A lone tryptophan lies at one edge of the site considered here, in a loop that also holds an isoleucine, a proline, a valine and a glutamate. That loop and the helices beside it belong to the target, a bacterial protein of the TIGR01741 family.

Target sequence: MLKSKKKLNYRGDNMTFEEKLSEMYNKIANEIVGMIPVEWEKVYTIAYVNDRGGEVVFNYTKPGSDELNYYMNISRDYNVSEEIFDDLWMELYRSFKKLRNIFKEEGHEPWTSCEFDFTNEGKLKVSFDYID

The starting design was a 75-residue minibinder: MKVKLEGSPEQQALMIKEFIAVVASMAGNEELAKKILKGEVTLEELEKDEEKLLEASKSELAKEFYEMLKEILKQ

Folding the sequences together gives this model.
Amino acid sequence: MLKSKKKLNYRGDNMTFEEKLSEMYNKIANEIVGMIPVEWEKVYTIAYVNDRGGEVVFNYTKPGSDELNYYMNISRDYNVSEEIFDDLWMELYRSFKKLRNIFKEEGHEPWTSCEFDFTNEGKLKVSFDYID
Amino acid sequence: MKVKLEGSPEQQALMIKEFIAVVASMAGNEELAKKILKGEVTLEELEKDEEKLLEASKSELAKEFYEMLKEILKQ
């Protein structure tokens, strides 16, 4: 009688799926915060990721304002070099790619878009969609 | 204005390094910014530019994160 099927899967995983997601959510949020060189209140992020590549864009608001500030303008508006900013963006993209790969590795259908919104008070909303 | 720091100590340290690297770039010190991101910066190198970094920042968090980065480097 073969008895190893269930226990091998359980023993090979130090973290649950939900714990892996929570760790990645915190990592992604911290990476975005590190890219914003001014006071902010809300961040709205959309990541599109597939097997060939992806795109990550975000907007933020300043305290007391509903005006959206586009992430690509940070380099120009605050004199952050394009090389430094691009390096940070690549790390953020890799984090969203890793988040998607966690879905694949855990046997879930990998999403193609992720909405990732948060506030300076620590409120986080994450939504996944399957847009080809 | 305070931002709550979440995540593991390692994730928080990464965010602090990224923030100060951006500030170093704003101050015109690209070599320092790159060293911070690579984990190759020394405390001496960081403190050499302290005044310029804090003057270049547009965020009230800069001083707090700078002090936290110094503590990270002492370890």
């Amino acid at each position: 009688m073969l008895k190893s099927k269930k226990k091998l899967n359980y023993r090979g995983d130090n973290m649950t799926f939900e714990e892996k997601l929570s760790e990645m959510y915190n990592k992604i949020a911290n990476e975005i915060v590190g890219m914003i060189p001014v006071e902010w209140e809300k961040v709205y992020t959309i990541a599109y990721v597939n097997d060939r590549g992806g795109e990550v864009v975000f907007n933020y608001t300043k305290p007391g304002s509903d005006e959206l500030n586009y992430y690509m303008n940070i380099s120009r508006d605050y004199n952050v070099s394009e090389e430094i900013f691009d390096d940070l963006w690549m790390e953020l993209y890799r984090s969203f790619k890793k988040l998607r790969n966690i879905f694949k590795e855990e046997g879930h259908e990998p999403w193609t878009s992720c909405e990732f919104d948060f506030t300076n008070e620590g409120k986080l909303k994450v939504s996944f969609d399957y847009i080809d | 204005m305070k931002v709550k720091l979440e995540g593991s100590p390692e994730q928080q340290a990464l965010m602090i390094k990224e923030f100060i690297a951006v500030v170093a770039s704003m101050a015109g010190n690209e070599e320092l910014a790159k060293k911070i991101l690579k984990g190759e910066v020394t405390l001496e190198e960081l403190e050499k530019d302290e005044e310029k970094l804090l003057e270049a920042s547009k965020s009230e968090l800069a001083k707090e994160f700078y002090e936290m980065l110094k503590e990270i480097l002492k370890q």

Every structure and binding outcome below was computed, and none was measured. Each round made one mutation in the running best binder, which at the outset was the starting design.

In round 1, methionine 26 to isoleucine produced weaker predicted binding. The mutation put a stiffer, branched side chain into the binder's first helix. Neither version could be placed reliably on the target, so no contact accounted for the loss, and methionine stayed.

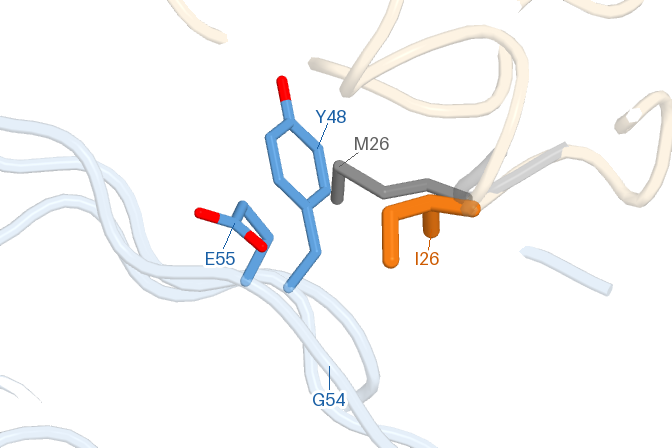
Methionine 26 to isoleucine, with the old binder laid onto the new pose, the old side chain in gray, the new one in orange, and target Tyr48, Gly54 and Glu55 in blue. Each close-up shows one of several predicted models, with close polar atoms joined by dashes; the description keeps to bonds found in a majority of the models.

In the methionine 15 to glutamate variant of round 2, the binder's modelled hold on the target was weaker. A hydrophobic side chain in the first helix had become an acidic one, but its surroundings were uncertain both before and after. The mutation was dropped.

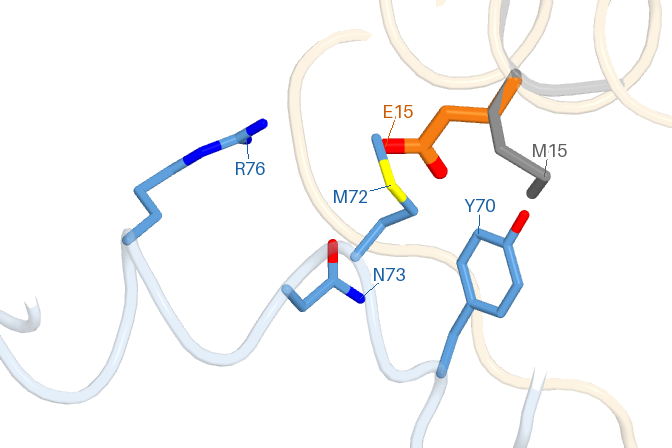
Methionine 15 to glutamate, with the old binder laid onto the new pose, near target Tyr70, Met72, Asn73 and Arg76.

For alanine 33 to valine in round 3, the computed verdict on binding was unfavorable. Valine is bulkier than alanine and less suited to a helix, and either trait might have mattered in the binder's second helix. No dependable pose was available to tell, and alanine remained.

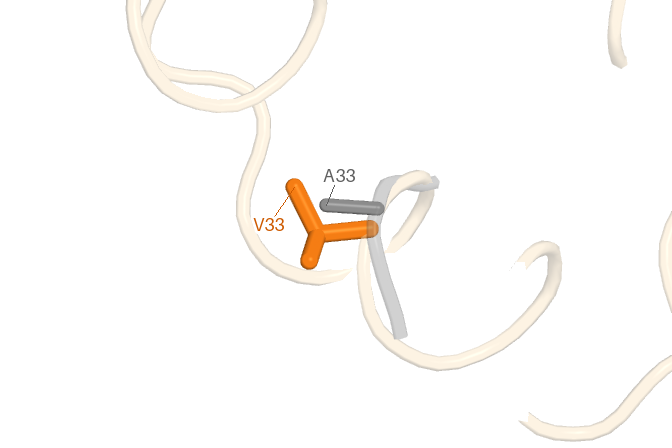
Alanine 33 to valine, with the old binder laid onto the new pose and no target residue near enough to draw.

Against the running best, valine 22 to tyrosine was predicted to lose on binding in round 4. It placed a large aromatic ring on the first helix where a compact hydrophobic group had been. The docking remained unresolved, and valine was kept.

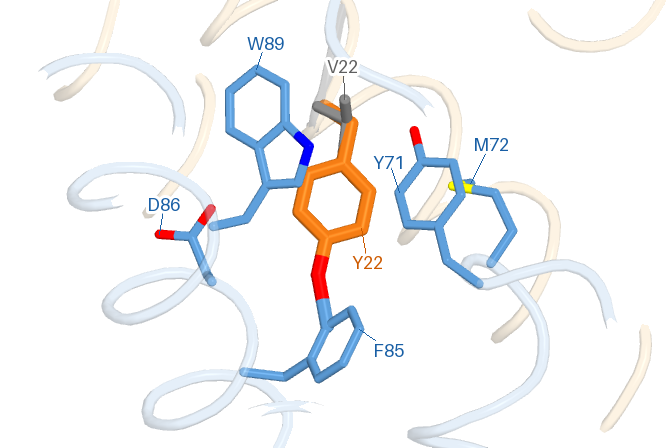
Valine 22 to tyrosine, with the old binder laid onto the new pose, near target Tyr71, Met72, Phe85, Asp86 and Trp89.

The glutamine 11 to glutamate variant of round 5 was expected to bind about as well as the running best. This first-helix mutation preserved shape while adding a negative charge. Neither design had a trustworthy pose, and the running best stood.

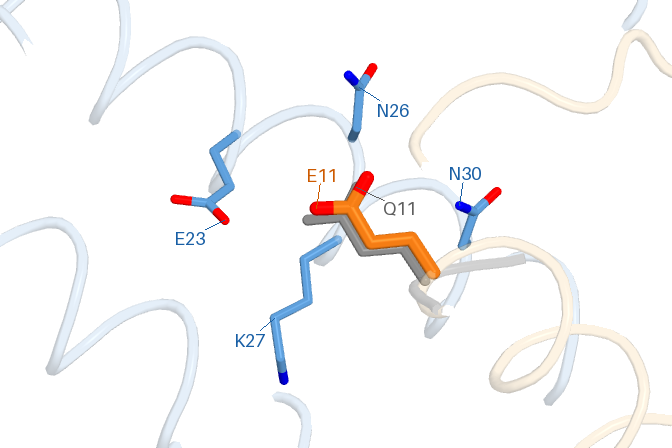
Glutamine 11 to glutamate beside target Glu23, Asn26, Lys27 and Asn30.

What glutamate 30 to glutamine produced in round 6 was weaker computed binding. It removed a negative charge from the binder's second helix with little change in size. No partner for either side chain could be identified with confidence, and glutamate stayed.

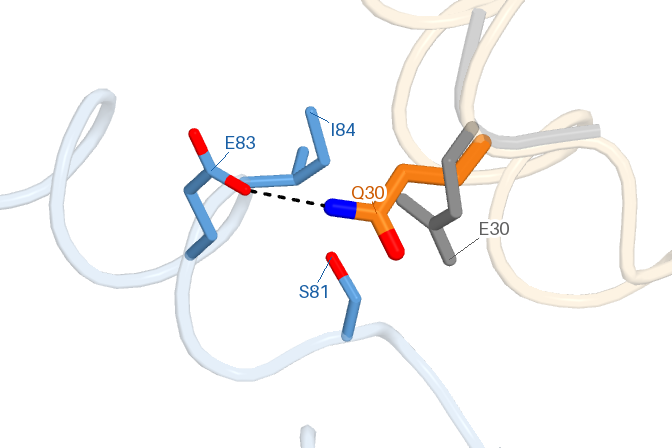
Glutamate 30 to glutamine beside target Ser81, Glu83 and Ile84.

With serine 25 to alanine in round 7, the predicted grip on the target loosened. The first helix lost a hydroxyl group, which suggested a role for hydrogen bonding, although the complex was too uncertain to show one. Serine was retained.

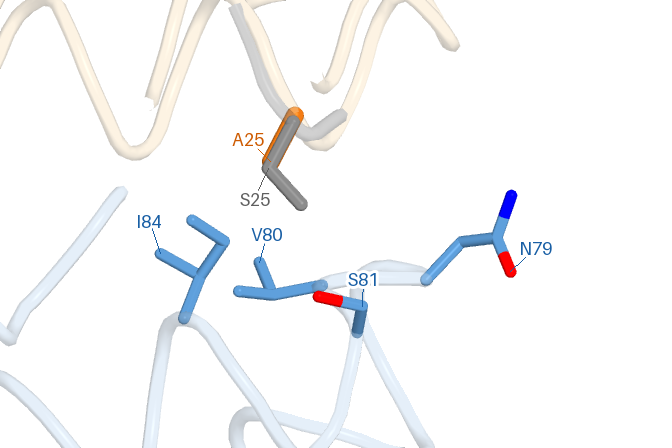
Serine 25 to alanine near target Asn79, Val80, Ser81 and Ile84.

Round 8 tried valine 22 to threonine, and the modelled binding verdict was unfavorable. Threonine has nearly the shape of valine, with a hydroxyl in place of a methyl. There was again no firm pose, but together with the tyrosine result this suggested a preference for a compact, nonpolar residue. The starting design remained the running best.

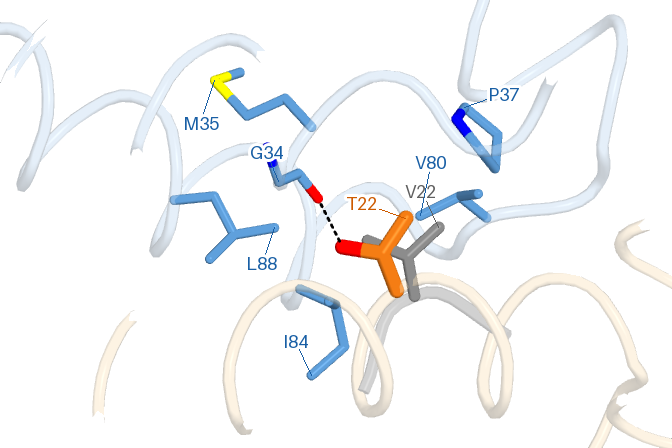
Valine 22 to threonine among target Gly34, Met35, Pro37, Val80, Ile84 and Leu88.

Against the running best, glutamate 6 to proline was predicted to win on binding in round 9. The binder, previously without a reliable placement, now took a defined pose. Its Pro6, in the loop before the first helix, rested against target Asn26 and Asn30, and its backbone hydrogen bonded to Asn30. Proline removes a charge and offers a nonpolar ring, which may have let this loop lie closer to the target helix. The mutation was carried forward.

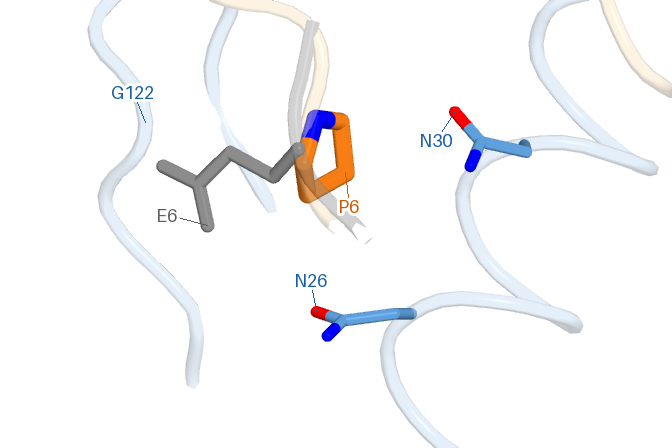
Glutamate 6 to proline near target Asn26, Asn30 and Gly122.

The methionine 15 to leucine variant of round 10 was expected to bind less avidly than the running best. Binder Met15 had lain against target Asn30, Val33 and Gly34, whereas with leucine the pose became uncertain. Since both leucine and glutamate fell short, charge alone was an unlikely explanation. Space may have been tight, with unbranched methionine better able to bend aside. Leucine was discarded.

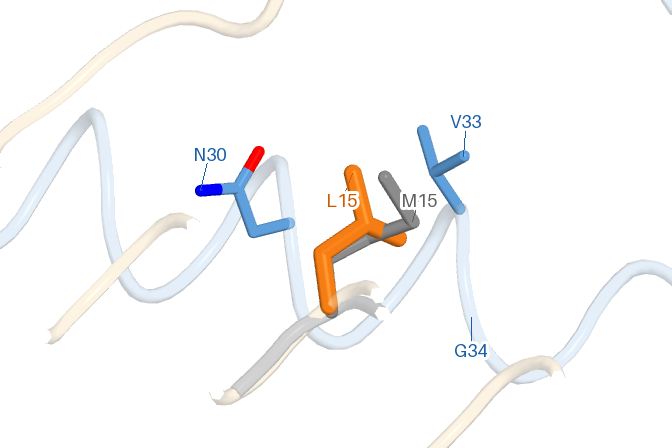
Methionine 15 to leucine facing target Asn30, Val33 and Gly34.

In round 11, glutamine 11 to arginine produced far weaker predicted binding. Binder Gln11 had hydrogen bonded to the backbone of target Glu23, and the arginine variant no longer docked convincingly. Its longer, positive side chain may have been unable to keep that geometry, or may have been repelled by nearby target Lys27. The earlier tie with glutamate, which matches glutamine in length, fitted either reading. Glutamine stayed.

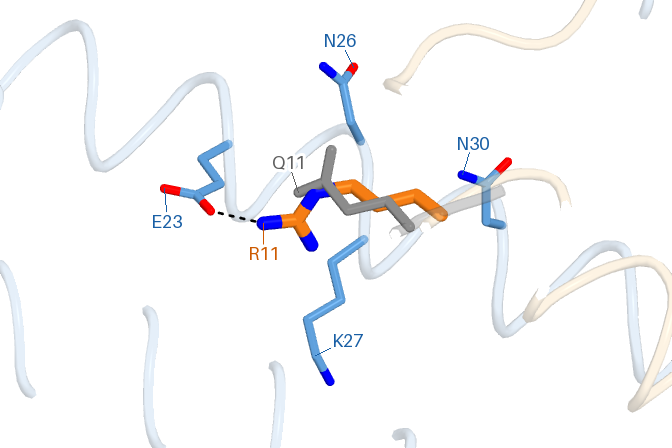
Glutamine 11 to arginine beside target Glu23, Asn26, Lys27 and Asn30.

Round 12 repeated methionine 26 to isoleucine, now alongside binder Pro6, and the modelled hold was weaker. Binder Met26 had nestled against target Pro37, Tyr78 and Val80, while isoleucine left the complex without a dependable pose. Losing in both backgrounds suggested that this hydrophobic patch needed the reach and flexibility of methionine, which was kept.

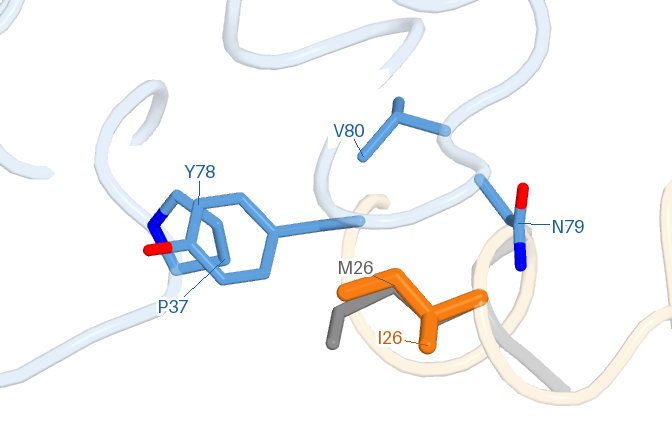
Methionine 26 to isoleucine near target Pro37, Tyr78, Asn79 and Val80.

For serine 57 to asparagine in round 13, the computed verdict on binding was strongly favorable. Ser57, in a binder loop, had made no consistent contact with the target, but Asn57 hydrogen bonded to the backbone of target Pro37. Its amide extends farther than a serine hydroxyl, which probably brought the proline's carbonyl oxygen within reach.

The interface also shifted elsewhere. Binder Lys4 gained a backbone-to-backbone hydrogen bond with target Asn120 and contact with Glu121, and binder Phe19 met target Pro37. In exchange, binder Leu37 left target Ile84, binder Lys58 left target Val38, and binder Ser59 lost its hydrogen bond to target Glu39. The large gain may therefore have reflected this resettling as well as the new bond. Asn57 joined Pro6 in the running best.

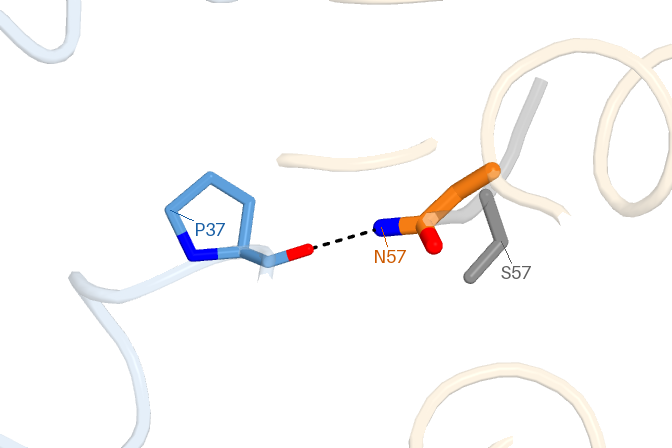
Serine 57 to asparagine beside target Pro37.

Against the running best, methionine 15 to alanine was predicted to win on binding by a wide margin in round 14. Binder Ala15 still touched target Asn30 and Val33 but gave up methionine's contact with Gly34. Around it, binder Leu5 now reached target Val33, binder Leu14 reached target Glu31, and the backbone of binder Gln11 hydrogen bonded to target Asn30.

A plausible reading was that methionine had acted as a spacer, and trimming it let the two helices draw together. That also fitted the losses with glutamate and leucine, both much larger than alanine and forked at the end. A smaller side chain can help by allowing its neighbors to make contact. Ala15 was carried forward.

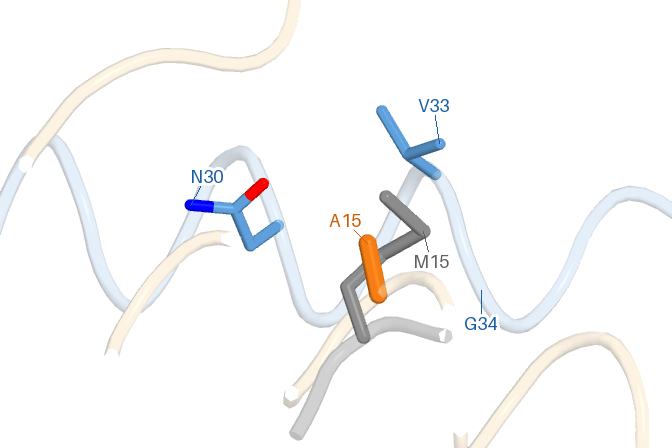
Methionine 15 to alanine facing target Asn30, Val33 and Gly34.

The proline 6 to leucine variant of round 15 was expected to bind about as well as the running best. Leucine kept the contact with target Asn26 and the backbone hydrogen bond to Asn30, while trading packing against Asn30 for Gly122. Binder Leu5 lost touch with target Val33, as did binder Phe19 with target Ile36. The tie suggested that proline's advantage over glutamate owed more to its nonpolar character than to its rigid ring. Proline remained.

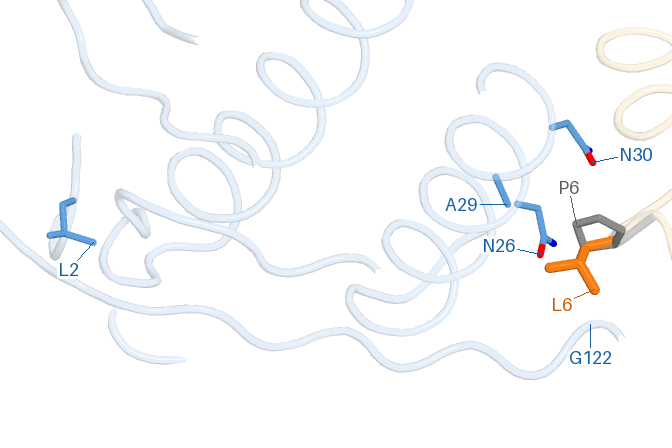
Proline 6 to leucine near target Leu2, Asn26, Ala29, Asn30 and Gly122.

In round 16, lysine 4 to arginine left predicted binding essentially unaltered. In this binder loop, both residues leaned on target Glu121 and formed a backbone-to-backbone hydrogen bond with Asn120. Such a bond depends little on the side chain, which probably explained why two long, positive residues were interchangeable. Lysine stayed.

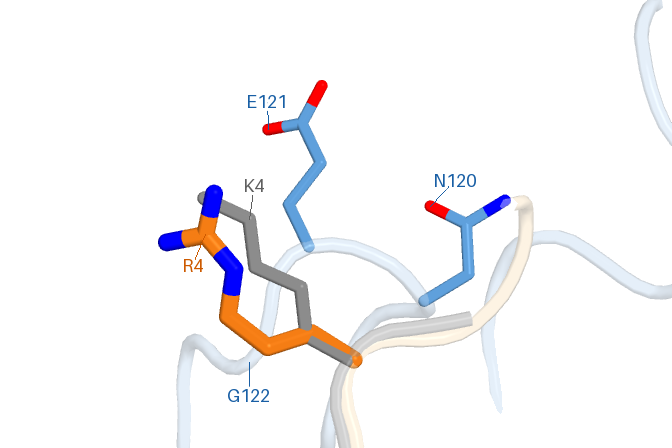
Lysine 4 to arginine beside target Asn120, Glu121 and Gly122.

In the phenylalanine 19 to methionine variant of round 17, the modelled hold was about the same. Both first-helix residues covered target Ile36 and Pro37 and shared a main-chain hydrogen bond with Gly34, so an aromatic ring seemed unnecessary. Binder Met26 gained contact with target Pro37, and the backbone of binder Leu61 bonded to target Glu39, but these additions brought no clear benefit. Phenylalanine was kept.

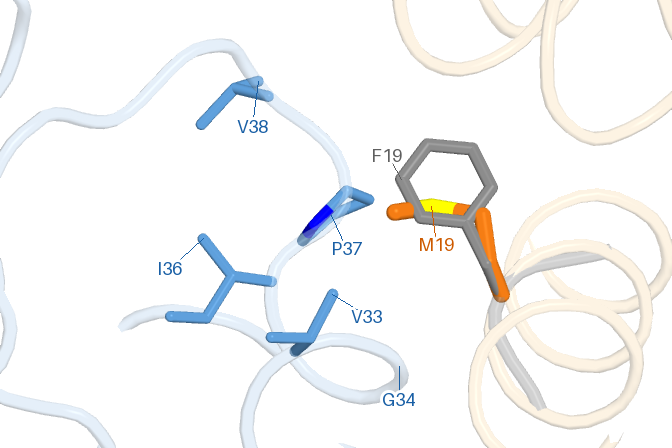
Phenylalanine 19 to methionine near target Val33, Gly34, Ile36, Pro37 and Val38.

Against the running best, leucine 14 to isoleucine was predicted roughly to tie on binding in round 18. Leu14, on the binder's first helix, had touched target Glu31, and isoleucine extended this to Lys27 and Asn30. Binder Lys4 also reached target Gly122, but binder Leu5 parted from target Val33 and binder Met26 from target Val80. Gains and losses may have cancelled, and the mutation was not retained.

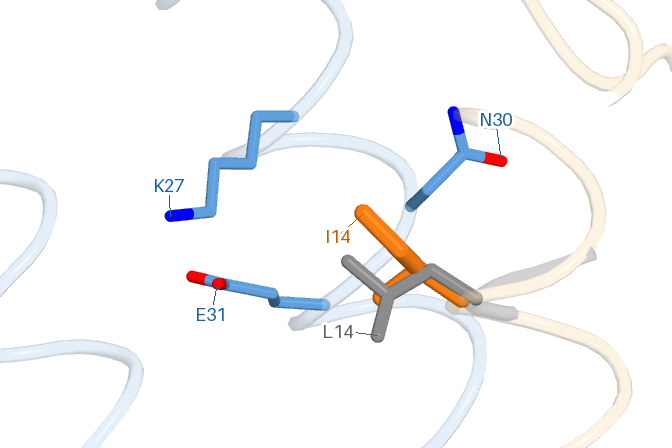
Leucine 14 to isoleucine beside target Lys27, Asn30 and Glu31.

The best design overall was that of round 14, combining glutamate 6 to proline, serine 57 to asparagine and methionine 15 to alanine. It ranked far above the start in predicted binding and had a confidently modelled interface.

Final sequence: MKVKLPGSPEQQALAIKEFIAVVASMAGNEELAKKILKGEVTLEELEKDEEKLLEANKSELAKEFYEMLKEILKQ

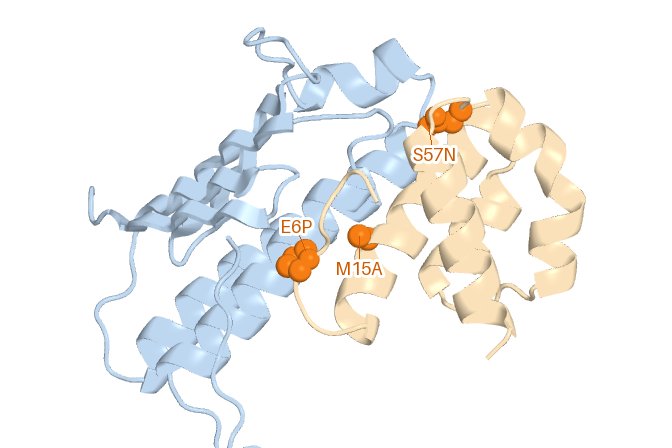
The whole final complex, with the target in pale blue, the binder in pale orange and the side chains that differ from the start as orange spheres.

The predictions favored a binder whose first helix lay close against target Asn30, Val33 and Gly34. That meant a very small residue at binder position 15, a nonpolar one such as proline or leucine at 6, and glutamine at 11 to reach the backbone of target Glu23. Hydrophobic side chains covered the patch formed by target Ile36, Pro37, Tyr78 and Val80, with phenylalanine or methionine at binder position 19, valine at 22 and methionine at 26.

Around this center, the models favored well-placed polar groups. Binder Asn57 bonded to the backbone of target Pro37, and binder Ser25 and Glu30 both hydrogen bonded to target Ser81, a possible reason why replacing them had hurt. Nearby, binder Ala33 sat against target Ile84, and binder Lys34, which was never varied, formed a salt bridge with target Glu83. Binder positions 4 and 14 tolerated conservative swaps. The choices to avoid, by these predictions, were bulk at 15 or 33, glutamate at 6, arginine at 11, a polar or oversized residue at 22, isoleucine at 26, and loss of the hydroxyl at 25 or the negative charge at 30.